The target, a CHC2-type zinc finger domain-containing protein from Planctomycetales: MMFSMHNRTSQYIDFEQLRREASMEQVLALVGYKPSTTCGAQWRGPCPIHNATSPGSRSLSINLERNVFQCFSCGAKGNQLDLAAALFGLTVYEAARELCRQLGIDPPTK

The starting antibody Fv: VH: QVQLVQSGAEVKKPGASVKVSCKASGYTFGFYIAHWVRQAPGQGLEWMGEIFSYDDTINYNEKFNTRVTMTRDTSTSTVYMELSSLRSEDTAVYYCVLQVFTMGRTGSKYWGQGTTVTVSS VL: DIQLTQSPSFLSASVGDRVTITCSASTSVDDIEWYQQKPGKAPKLLIYTASTLQSGVPSRFSGSGSGTEFTLTISSLQPEDFATYYCHQRYENLVTFGQGTKLEIK

Computed backbone of the complex, before any changes:
Amino acid sequence: MMFSMHNRTSQYIDFEQLRREASMEQVLALVGYKPSTTCGAQWRGPCPIHNATSPGSRSLSINLERNVFQCFSCGAKGNQLDLAAALFGLTVYEAARELCRQLGIDPPTK
Amino acid sequence: QVQLVQSGAEVKKPGASVKVSCKASGYTFGFYIAHWVRQAPGQGLEWMGEIFSYDDTINYNEKFNTRVTMTRDTSTSTVYMELSSLRSEDTAVYYCVLQVFTMGRTGSKYWGQGTTVTVSS
Amino acid sequence: DIQLTQSPSFLSASVGDRVTITCSASTSVDDIEWYQQKPGKAPKLLIYTASTLQSGVPSRFSGSGSGTEFTLTISSLQPEDFATYYCHQRYENLVTFGQGTKLEIK
Repeated sequence: MMFSMHNRTSQYIDFEQLRREASMEQVLALVGYKPSTTCGAQWRGPCPIHNATSPGSRSLSINLERNVFQCFSCGAKGNQLDLAAALFGLTVYEAARELCRQLGIDPPTK
Repeated sequence: QVQLVQSGAEVKKPGASVKVSCKASGYTFGFYIAHWVRQAPGQGLEWMGEIFSYDDTINYNEKFNTRVTMTRDTSTSTVYMELSSLRSEDTAVYYCVLQVFTMGRTGSKYWGQGTTVTVSS
Repeated sequence: DIQLTQSPSFLSASVGDRVTITCSASTSVDDIEWYQQKPGKAPKLLIYTASTLQSGVPSRFSGSGSGTEFTLTISSLQPEDFATYYCHQRYENLVTFGQGTKLEIK
């Protein structure tokens, strides 16, 4: 999606700032995510995007310090906002608003 | 709907290079993976490699690693595959494949129409 | 390297038959996709995540399996089902297709 035409008022969420305020760990906690294995900030577990069914699956790789994920089975990859969008079935913009609501964050705006 | 339109058929001599383009049209939101897959006459499907839209990470099938270059141009929504040092066994149909992750769905895949590359002396 | 081996490589069957095609992976995989390809056409996705039908695919197609063994079943062959079938998987940075199963009319 290309950047949309600017409105009279700034209505756009500052995604860069939101990524600093809403961590991957907080997003995962909202959905009750349970990793299969952990090594510090590096988690492995089932991928909720392709709905992995195997107990103990390690196809999803998550780095809590870098706030990134990648599934080695379906190829999904992104930051915590991309993950939230995929899990909630929303656009990234809509997921950002929903995360702000659920986490009690005033949406950072530009 | 996402649609992929590939560049036209190519006839090349051994030792030459070919660059195939794949232009995406329609609405795409979020991240995607662009893949290239080829199929020689009467043969099966062979994955050549991929490029991730998120960070432009590229993974090549080792069979092609020294001869293939994949690129994309975000301003034109076009991905490219260039294969160098062509041989007759590179004669094949080359497909681009766009894998998109939207609305909670896994791996929706859109295939281009294919580009026939013929390598002959 | 991950290998996907399909069985059989070639199958002759009649309209109305039940057909089963297997895909064996050299190591455990989390997900398998099945594709149908007709001559001169790009492959068409039938099944993803081993058992989920792609939108618009007839219910006579089904998939099952986990770990290293997966199957594609067509419960009652139709004339339009004569094609080549491929399984497909991703493992880390490598995508692999099986060698294909050509399904022909008897």

The site centers on target residues Phe72 to Gly78, flanked by His50 and Asp82. HC and LC mark the antibody's heavy and light chains, each numbered sequentially; unmarked residues belong to the target. All structures and binding outcomes here are computed predictions, not assay measurements. Each round alters the template, the best design so far.

Round 1. What do HC F31A (CDR-H1), F52D (CDR-H2) and T106N (CDR-H3) do?

Result: They are predicted to destabilize the complex strongly. In the template, HC Phe31 rests against Ala76, Lys77 and Asp82, HC Phe52 against Lys77, and HC Thr106 against His50. The variant has no reliable pose, perhaps because both aromatic surfaces disappear.

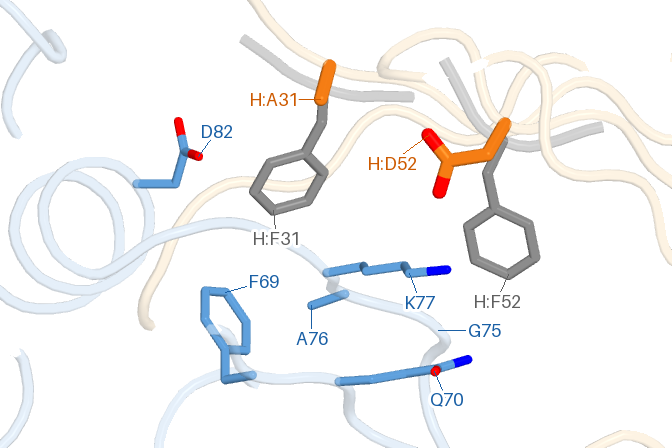
HC F52D and F31A overlaid on the template pose near Ala76, Lys77 and Asp82, with old side chains gray, new ones orange and target residues blue. In every panel, a dashed line is a polar contact in that particular model; the text follows the consensus of the predictions, so the two can differ.

Round 2. What about HC Q99L and F101V (CDR-H3) with LC D31Q (CDR-L1)?

Result: Strong destabilization is predicted. HC Gln99 hydrogen-bonds to the Cys74 backbone, HC Phe101 covers Cys74 to Ala76, and LC Asp31 grazes His50 and Ser73. Leucine's side chain cannot hydrogen-bond and valine covers less, possibly explaining why placement becomes uncertain.

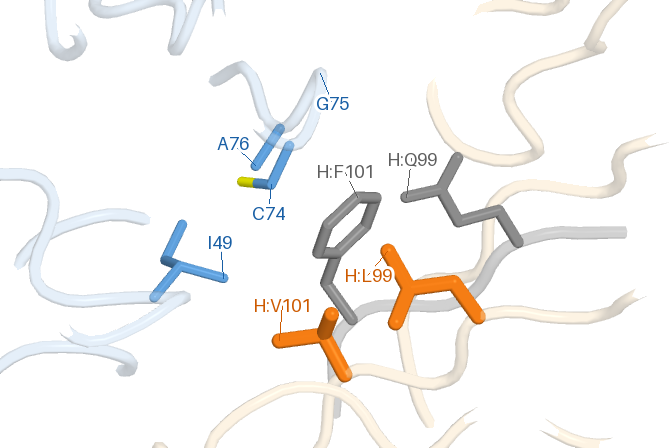
HC F101V and Q99L beside Ile49, Cys74, Gly75 and Ala76.

Round 3. How do HC F29Y (CDR-H1), F52Y and F101T fare?

Result: The set is predicted to destabilize the complex greatly, leaving its pose unresolved. HC Phe29 has no lasting target contact, so disturbed packing at HC 52 or 101 seems the likelier cause.

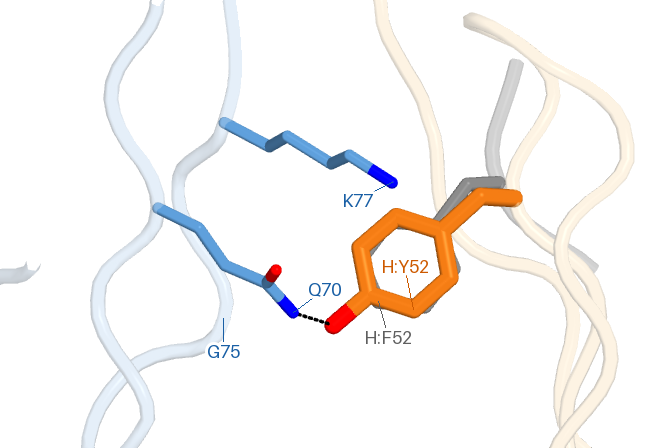
HC F52Y near Gln70, Gly75 and Lys77.

Round 4. What follows from HC Y27I (CDR-H1), G104S and R105Q (CDR-H3)?

Result: A large loss of stability is predicted, with no dependable pose. HC Tyr27 makes no consistent contact, and HC Gly104 and Arg105 only brush the Ile49 region. Contacts do not explain this; loop shape might.

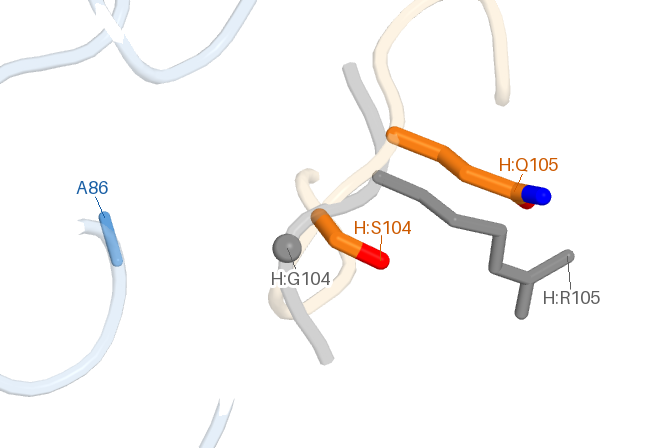
HC G104S and R105Q near Ala86.

Round 5. What does HC F101Y do alone?

Result: It is predicted to destabilize the complex. The ring that lies over Cys74 to Ala76 gains a hydroxyl, and the pose becomes doubtful. These surroundings may not accommodate the polar addition.

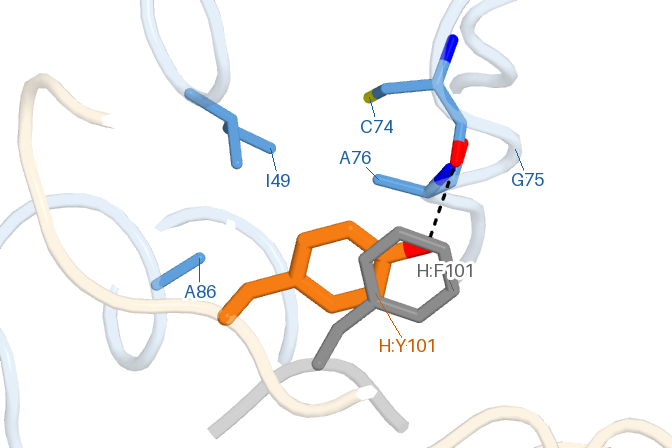
HC F101Y among Ile49, Cys74, Gly75, Ala76 and Ala86.

Round 6. How does the complex respond to HC F52I, Q99F and G104T?

Result: It is predicted to be much less stable and cannot be placed reliably. Losing the ring against Lys77, the amide bonded to Cys74 or glycine's flexibility could each contribute.

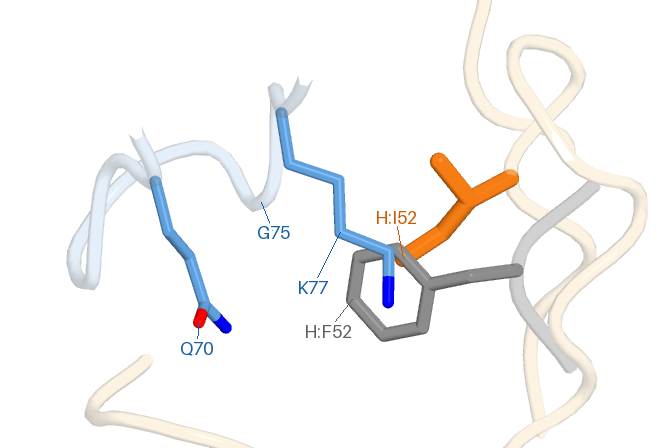
HC F52I near Gln70, Gly75 and Lys77.

Round 7. What do HC F29Y, HC Y54N (CDR-H2) and LC E92D (CDR-L3) do?

Result: They are predicted to stabilize the complex and become the template. HC Tyr29 now meets Gly89 and Leu90, while HC Gly30 bonds to Leu90 backbone to backbone. HC Asn54 trades packing on Gly78 for hydrogen bonds to Asp82 and the Lys77 backbone, partners well suited to an amide. LC Asp92 keeps its Phe72 contacts and bonds to Gln70. These gains apparently outweigh HC Asp55's lost salt bridge to Lys77, though no substitution can be credited alone.

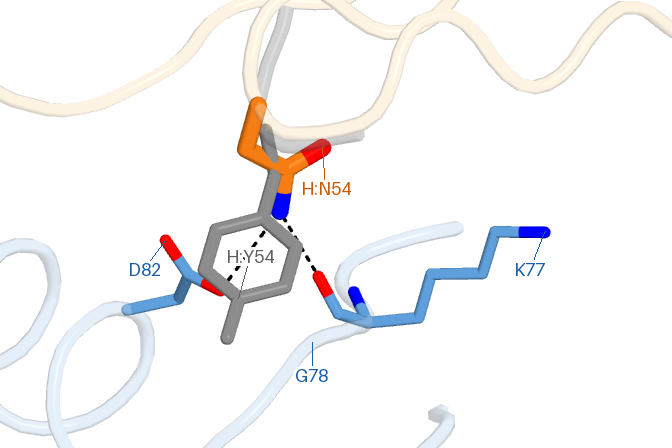
HC Y54N near Lys77, Gly78 and Asp82, with the earlier binder overlaid on the variant's pose.

Round 8. What about HC Y29F and F31K with LC D31E?

Result: Prediction has them destabilizing the complex severely, without a trustworthy pose. They alter HC Tyr29 against Gly89 and Leu90, HC Phe31 against Ala76 and Asp82, and LC Asp31 against Ser73. Lysine might pair with Asp82, but nearby Lys77 could repel it.

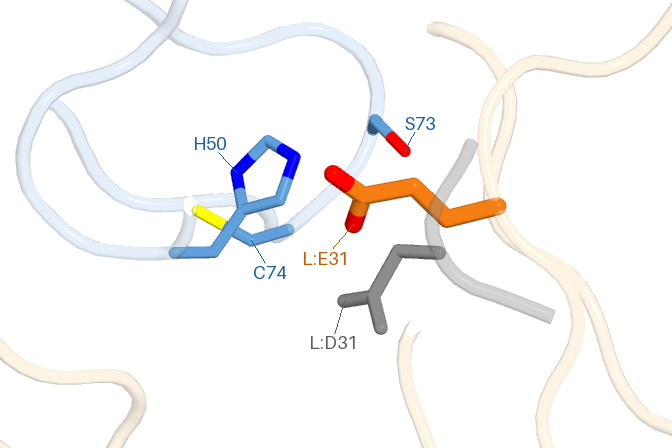
LC D31E overlaid on the template pose beside His50, Ser73 and Cys74.

Round 9. What does HC F52Q do alone?

Result: It is predicted to destabilize the complex strongly. Glutamine hydrogen-bonds to Lys77 where the ring packed, but HC Asn54 loses its bond to the Lys77 backbone, and both it and HC Phe31 stop packing against Asp82. The ring probably supports lysine's hydrocarbon stem and keeps neighboring contacts aligned.

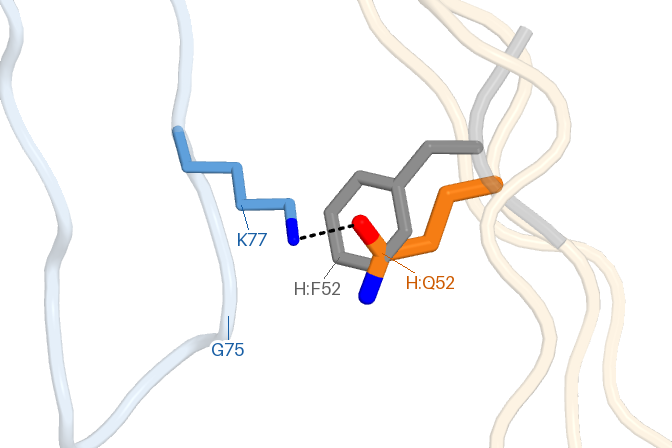
HC F52Q beside Gly75 and Lys77.

Round 10. How does HC T102L, in CDR-H3, fare?

Result: Predicted stability is essentially unchanged, so the template stays. Threonine skims Ile49 and Ala86; the larger leucine reaches Gly89, and HC Met103 gains a backbone bond to Ala86. Added contacts need not bring a net gain.

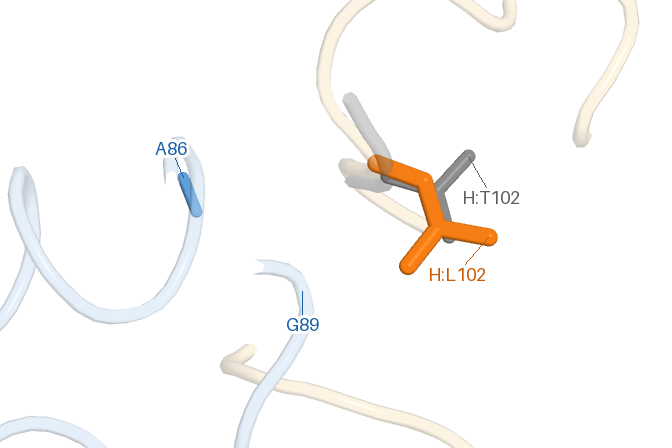
HC T102L near Ala86 and Gly89.

Round 11. What follows from HC Y29Q with LC D30L (CDR-L1) and R90Q (CDR-L3)?

Result: Marked destabilization is predicted, and the pose is uncertain. Leucine cannot reproduce LC Asp30's hydrogen bonds to His50, Ser57 and Ser73. Glutamine may also replace neither HC Tyr29's ring nor LC Arg90's reach along Ser73 to Gly75.

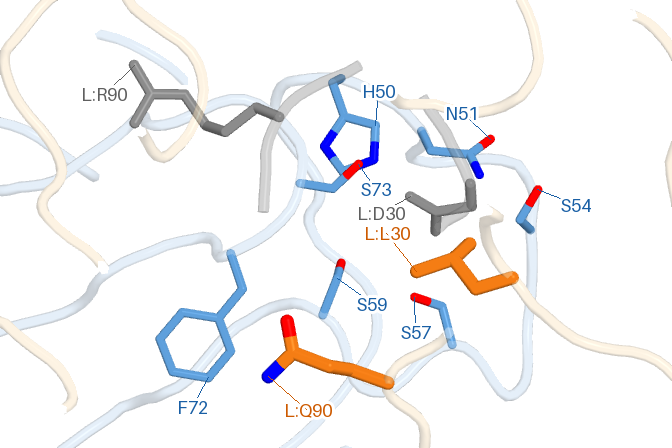
LC D30L and R90Q near His50, Ser57, Ser59, Phe72 and Ser73.

Round 12. What does LC R90L do alone?

Result: This substitution is predicted to destabilize the complex greatly, with no settled pose. Arginine lies along Ser73, Cys74 and Gly75, and shorter, nonpolar leucine probably fits that exposed backbone poorly.

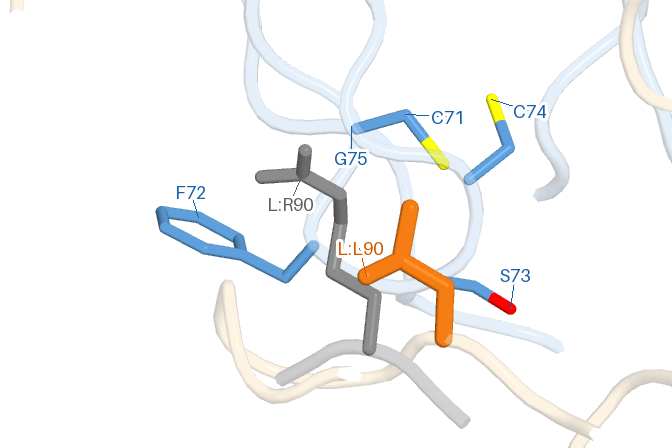
LC R90L beside Cys71 to Gly75.

Round 13. What about HC Y29M and N54R with LC R90K?

Result: The complex is predicted to be far less stable, its arrangement unclear. Methionine removes the ring against Leu90, arginine may be too long for HC Asn54's place between Lys77 and Asp82, and lysine keeps LC Arg90's charge without its flat guanidinium.

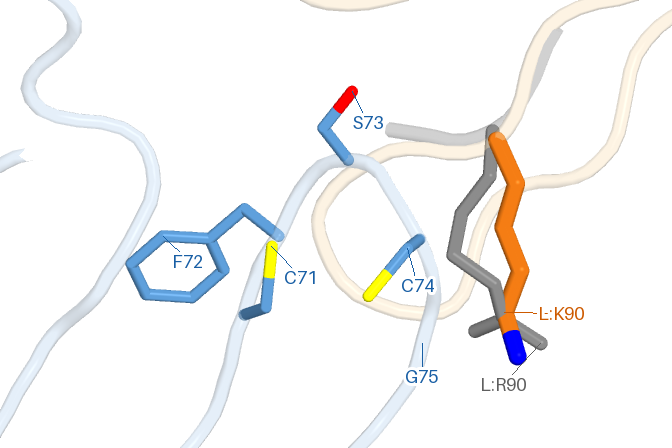
LC R90K overlaid on the template pose along Cys71 to Gly75.

Round 14. How do HC G30T (CDR-H1), HC F52P and LC D30Q fare?

Result: They are predicted to destabilize the complex sharply, and no credible pose emerges. Threonine may strain the backbone bonded to Leu90, proline removes the ring against Lys77, and glutamine changes the length and charge facing His50.

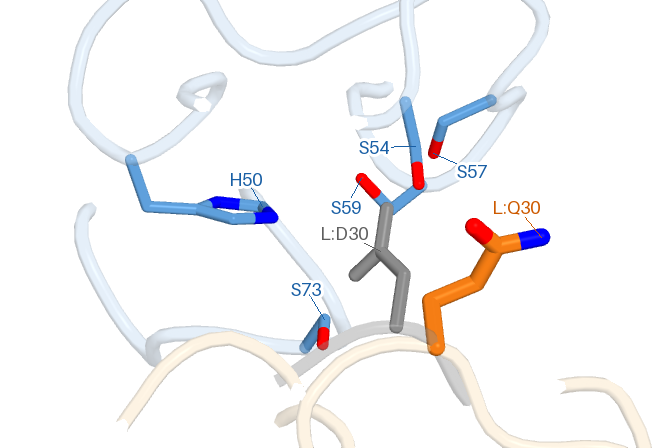
LC D30Q overlaid on the template pose near His50, Ser57, Ser59 and Ser73.

Round 15. What do HC G30Q and F101Y with LC D30N do?

Result: Destabilization is predicted. HC Gln30 exchanges the Leu90 bond for contacts with Thr91 and the Val92 backbone. HC Tyr101 leaves Ile49 and Cys74 and bonds to the Lys77 backbone. Uncharged LC Asn30 gives up aspartate's bonds to His50, Ser57 and Ser73, a loss that may outweigh the gains.

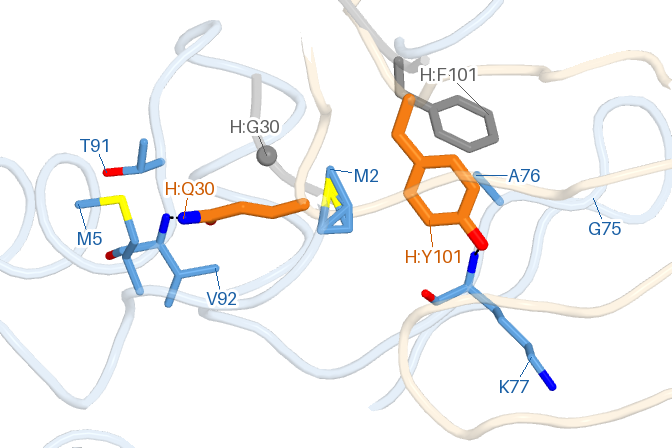
HC F101Y and G30Q near Ala76, Lys77, Thr91 and Val92.

Round 16. What does LC D92K do alone?

Result: It is predicted to stabilize the complex and is carried forward. The Gln70 hydrogen bond goes, the backbone bond and packing with Phe72 remain, and HC Thr106 reaches Ile49. Lysine's long stem may suit the Phe72 ring, but the contacts do not fully explain the gain.

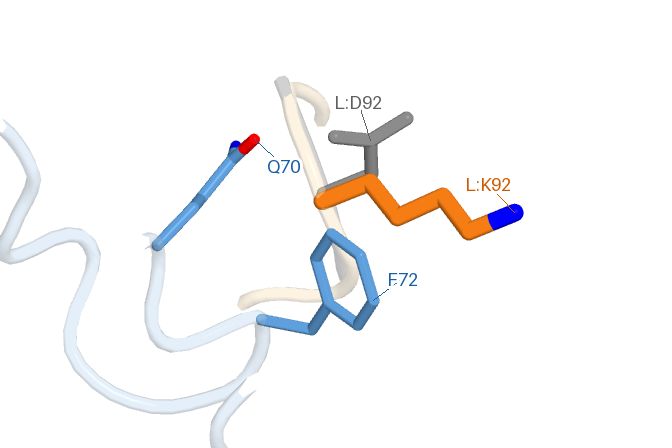
LC D92K beside Gln70 and Phe72.

Round 17. What follows from HC F31N, F101Y and M103R (CDR-H3)?

Result: Together they are predicted to stabilize the complex, giving a new template. HC Asn31 hydrogen-bonds to Asp82 instead of packing on Phe69, Ala76 and Asp82. HC Tyr101 keeps Ala76 and bonds to the Lys77 backbone. Where methionine made only glancing contact, HC Arg103 lies against Leu87 and bonds to the Ala86 and Leu87 backbone, plausibly exploiting a helix end. HC Gly30 loses its Leu90 bond. Given rounds 5 and 15, tyrosine's value may depend on its companions.

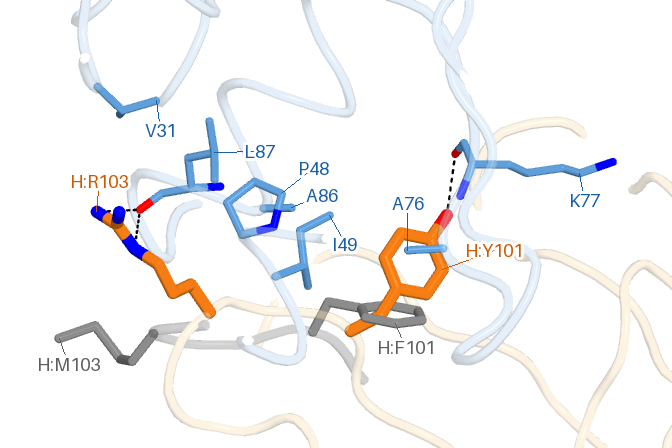
HC M103R and F101Y near Ile49, Ala76, Lys77, Ala86 and Leu87.

Round 18. How do HC I33P (CDR-H1) with LC R90K and K92R fare?

Result: They are predicted to destabilize the complex strongly, leaving the pose in doubt. HC Ile33 rests on Gly75, LC Arg90 spans Phe72 to Gly75, and LC Lys92 holds Phe72. Charge is preserved, so altered side-chain shape or proline's rigid backbone may be responsible.

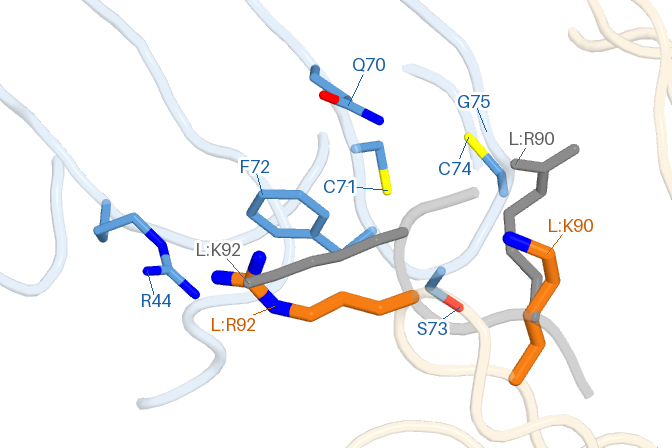
LC R90K and K92R near Arg44 and Gln70 to Gly75.

The round 17 design is the overall best, with a confidently modelled interface and far greater predicted stability than the start. It carries HC F29Y, F31N, Y54N, F101Y and M103R, and LC E92K.

Its sequence: VH: QVQLVQSGAEVKKPGASVKVSCKASGYTYGNYIAHWVRQAPGQGLEWMGEIFSNDDTINYNEKFNTRVTMTRDTSTSTVYMELSSLRSEDTAVYYCVLQVYTRGRTGSKYWGQGTTVTVSS VL: DIQLTQSPSFLSASVGDRVTITCSASTSVDDIEWYQQKPGKAPKLLIYTASTLQSGVPSRFSGSGSGTEFTLTISSLQPEDFATYYCHQRYKNLVTFGQGTKLEIK

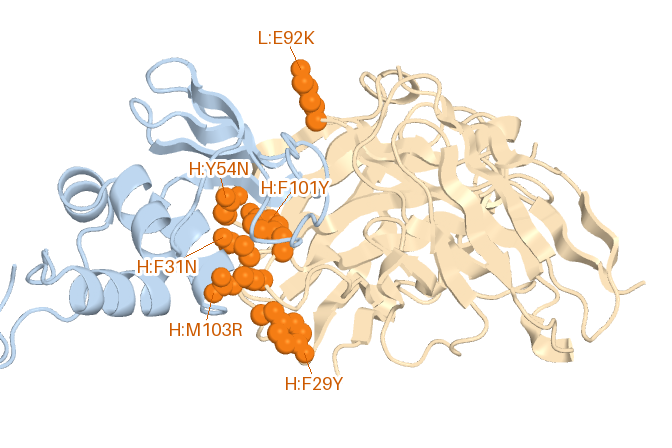
The final complex, with target pale blue, binder pale orange and side chains differing from the start as orange spheres.

The predictions favor close coverage of Phe72 to Lys77. Single substitutions give the clearest evidence: phenylalanine at HC 52 against Lys77, arginine at LC 90 along Phe72 to Gly75, and lysine over aspartate at LC 92 beside Phe72.

Grouped substitutions suggest, less firmly, small amides at HC 31 and 54 for Asp82, an aromatic ring at HC 101 over Ala76, and arginine at HC 103 for Ala86 and Leu87. The favored design also keeps HC Ile33 on Gly75, HC Gln99 bonded to Cys74, and aspartates at LC 30 and 31 by the polar patch of His50, Ser59 and Ser73.

The predictions argue against replacing HC Phe52 or LC Arg90, introducing HC Tyr101 by itself, and assuming that an added hydrogen bond repays lost packing.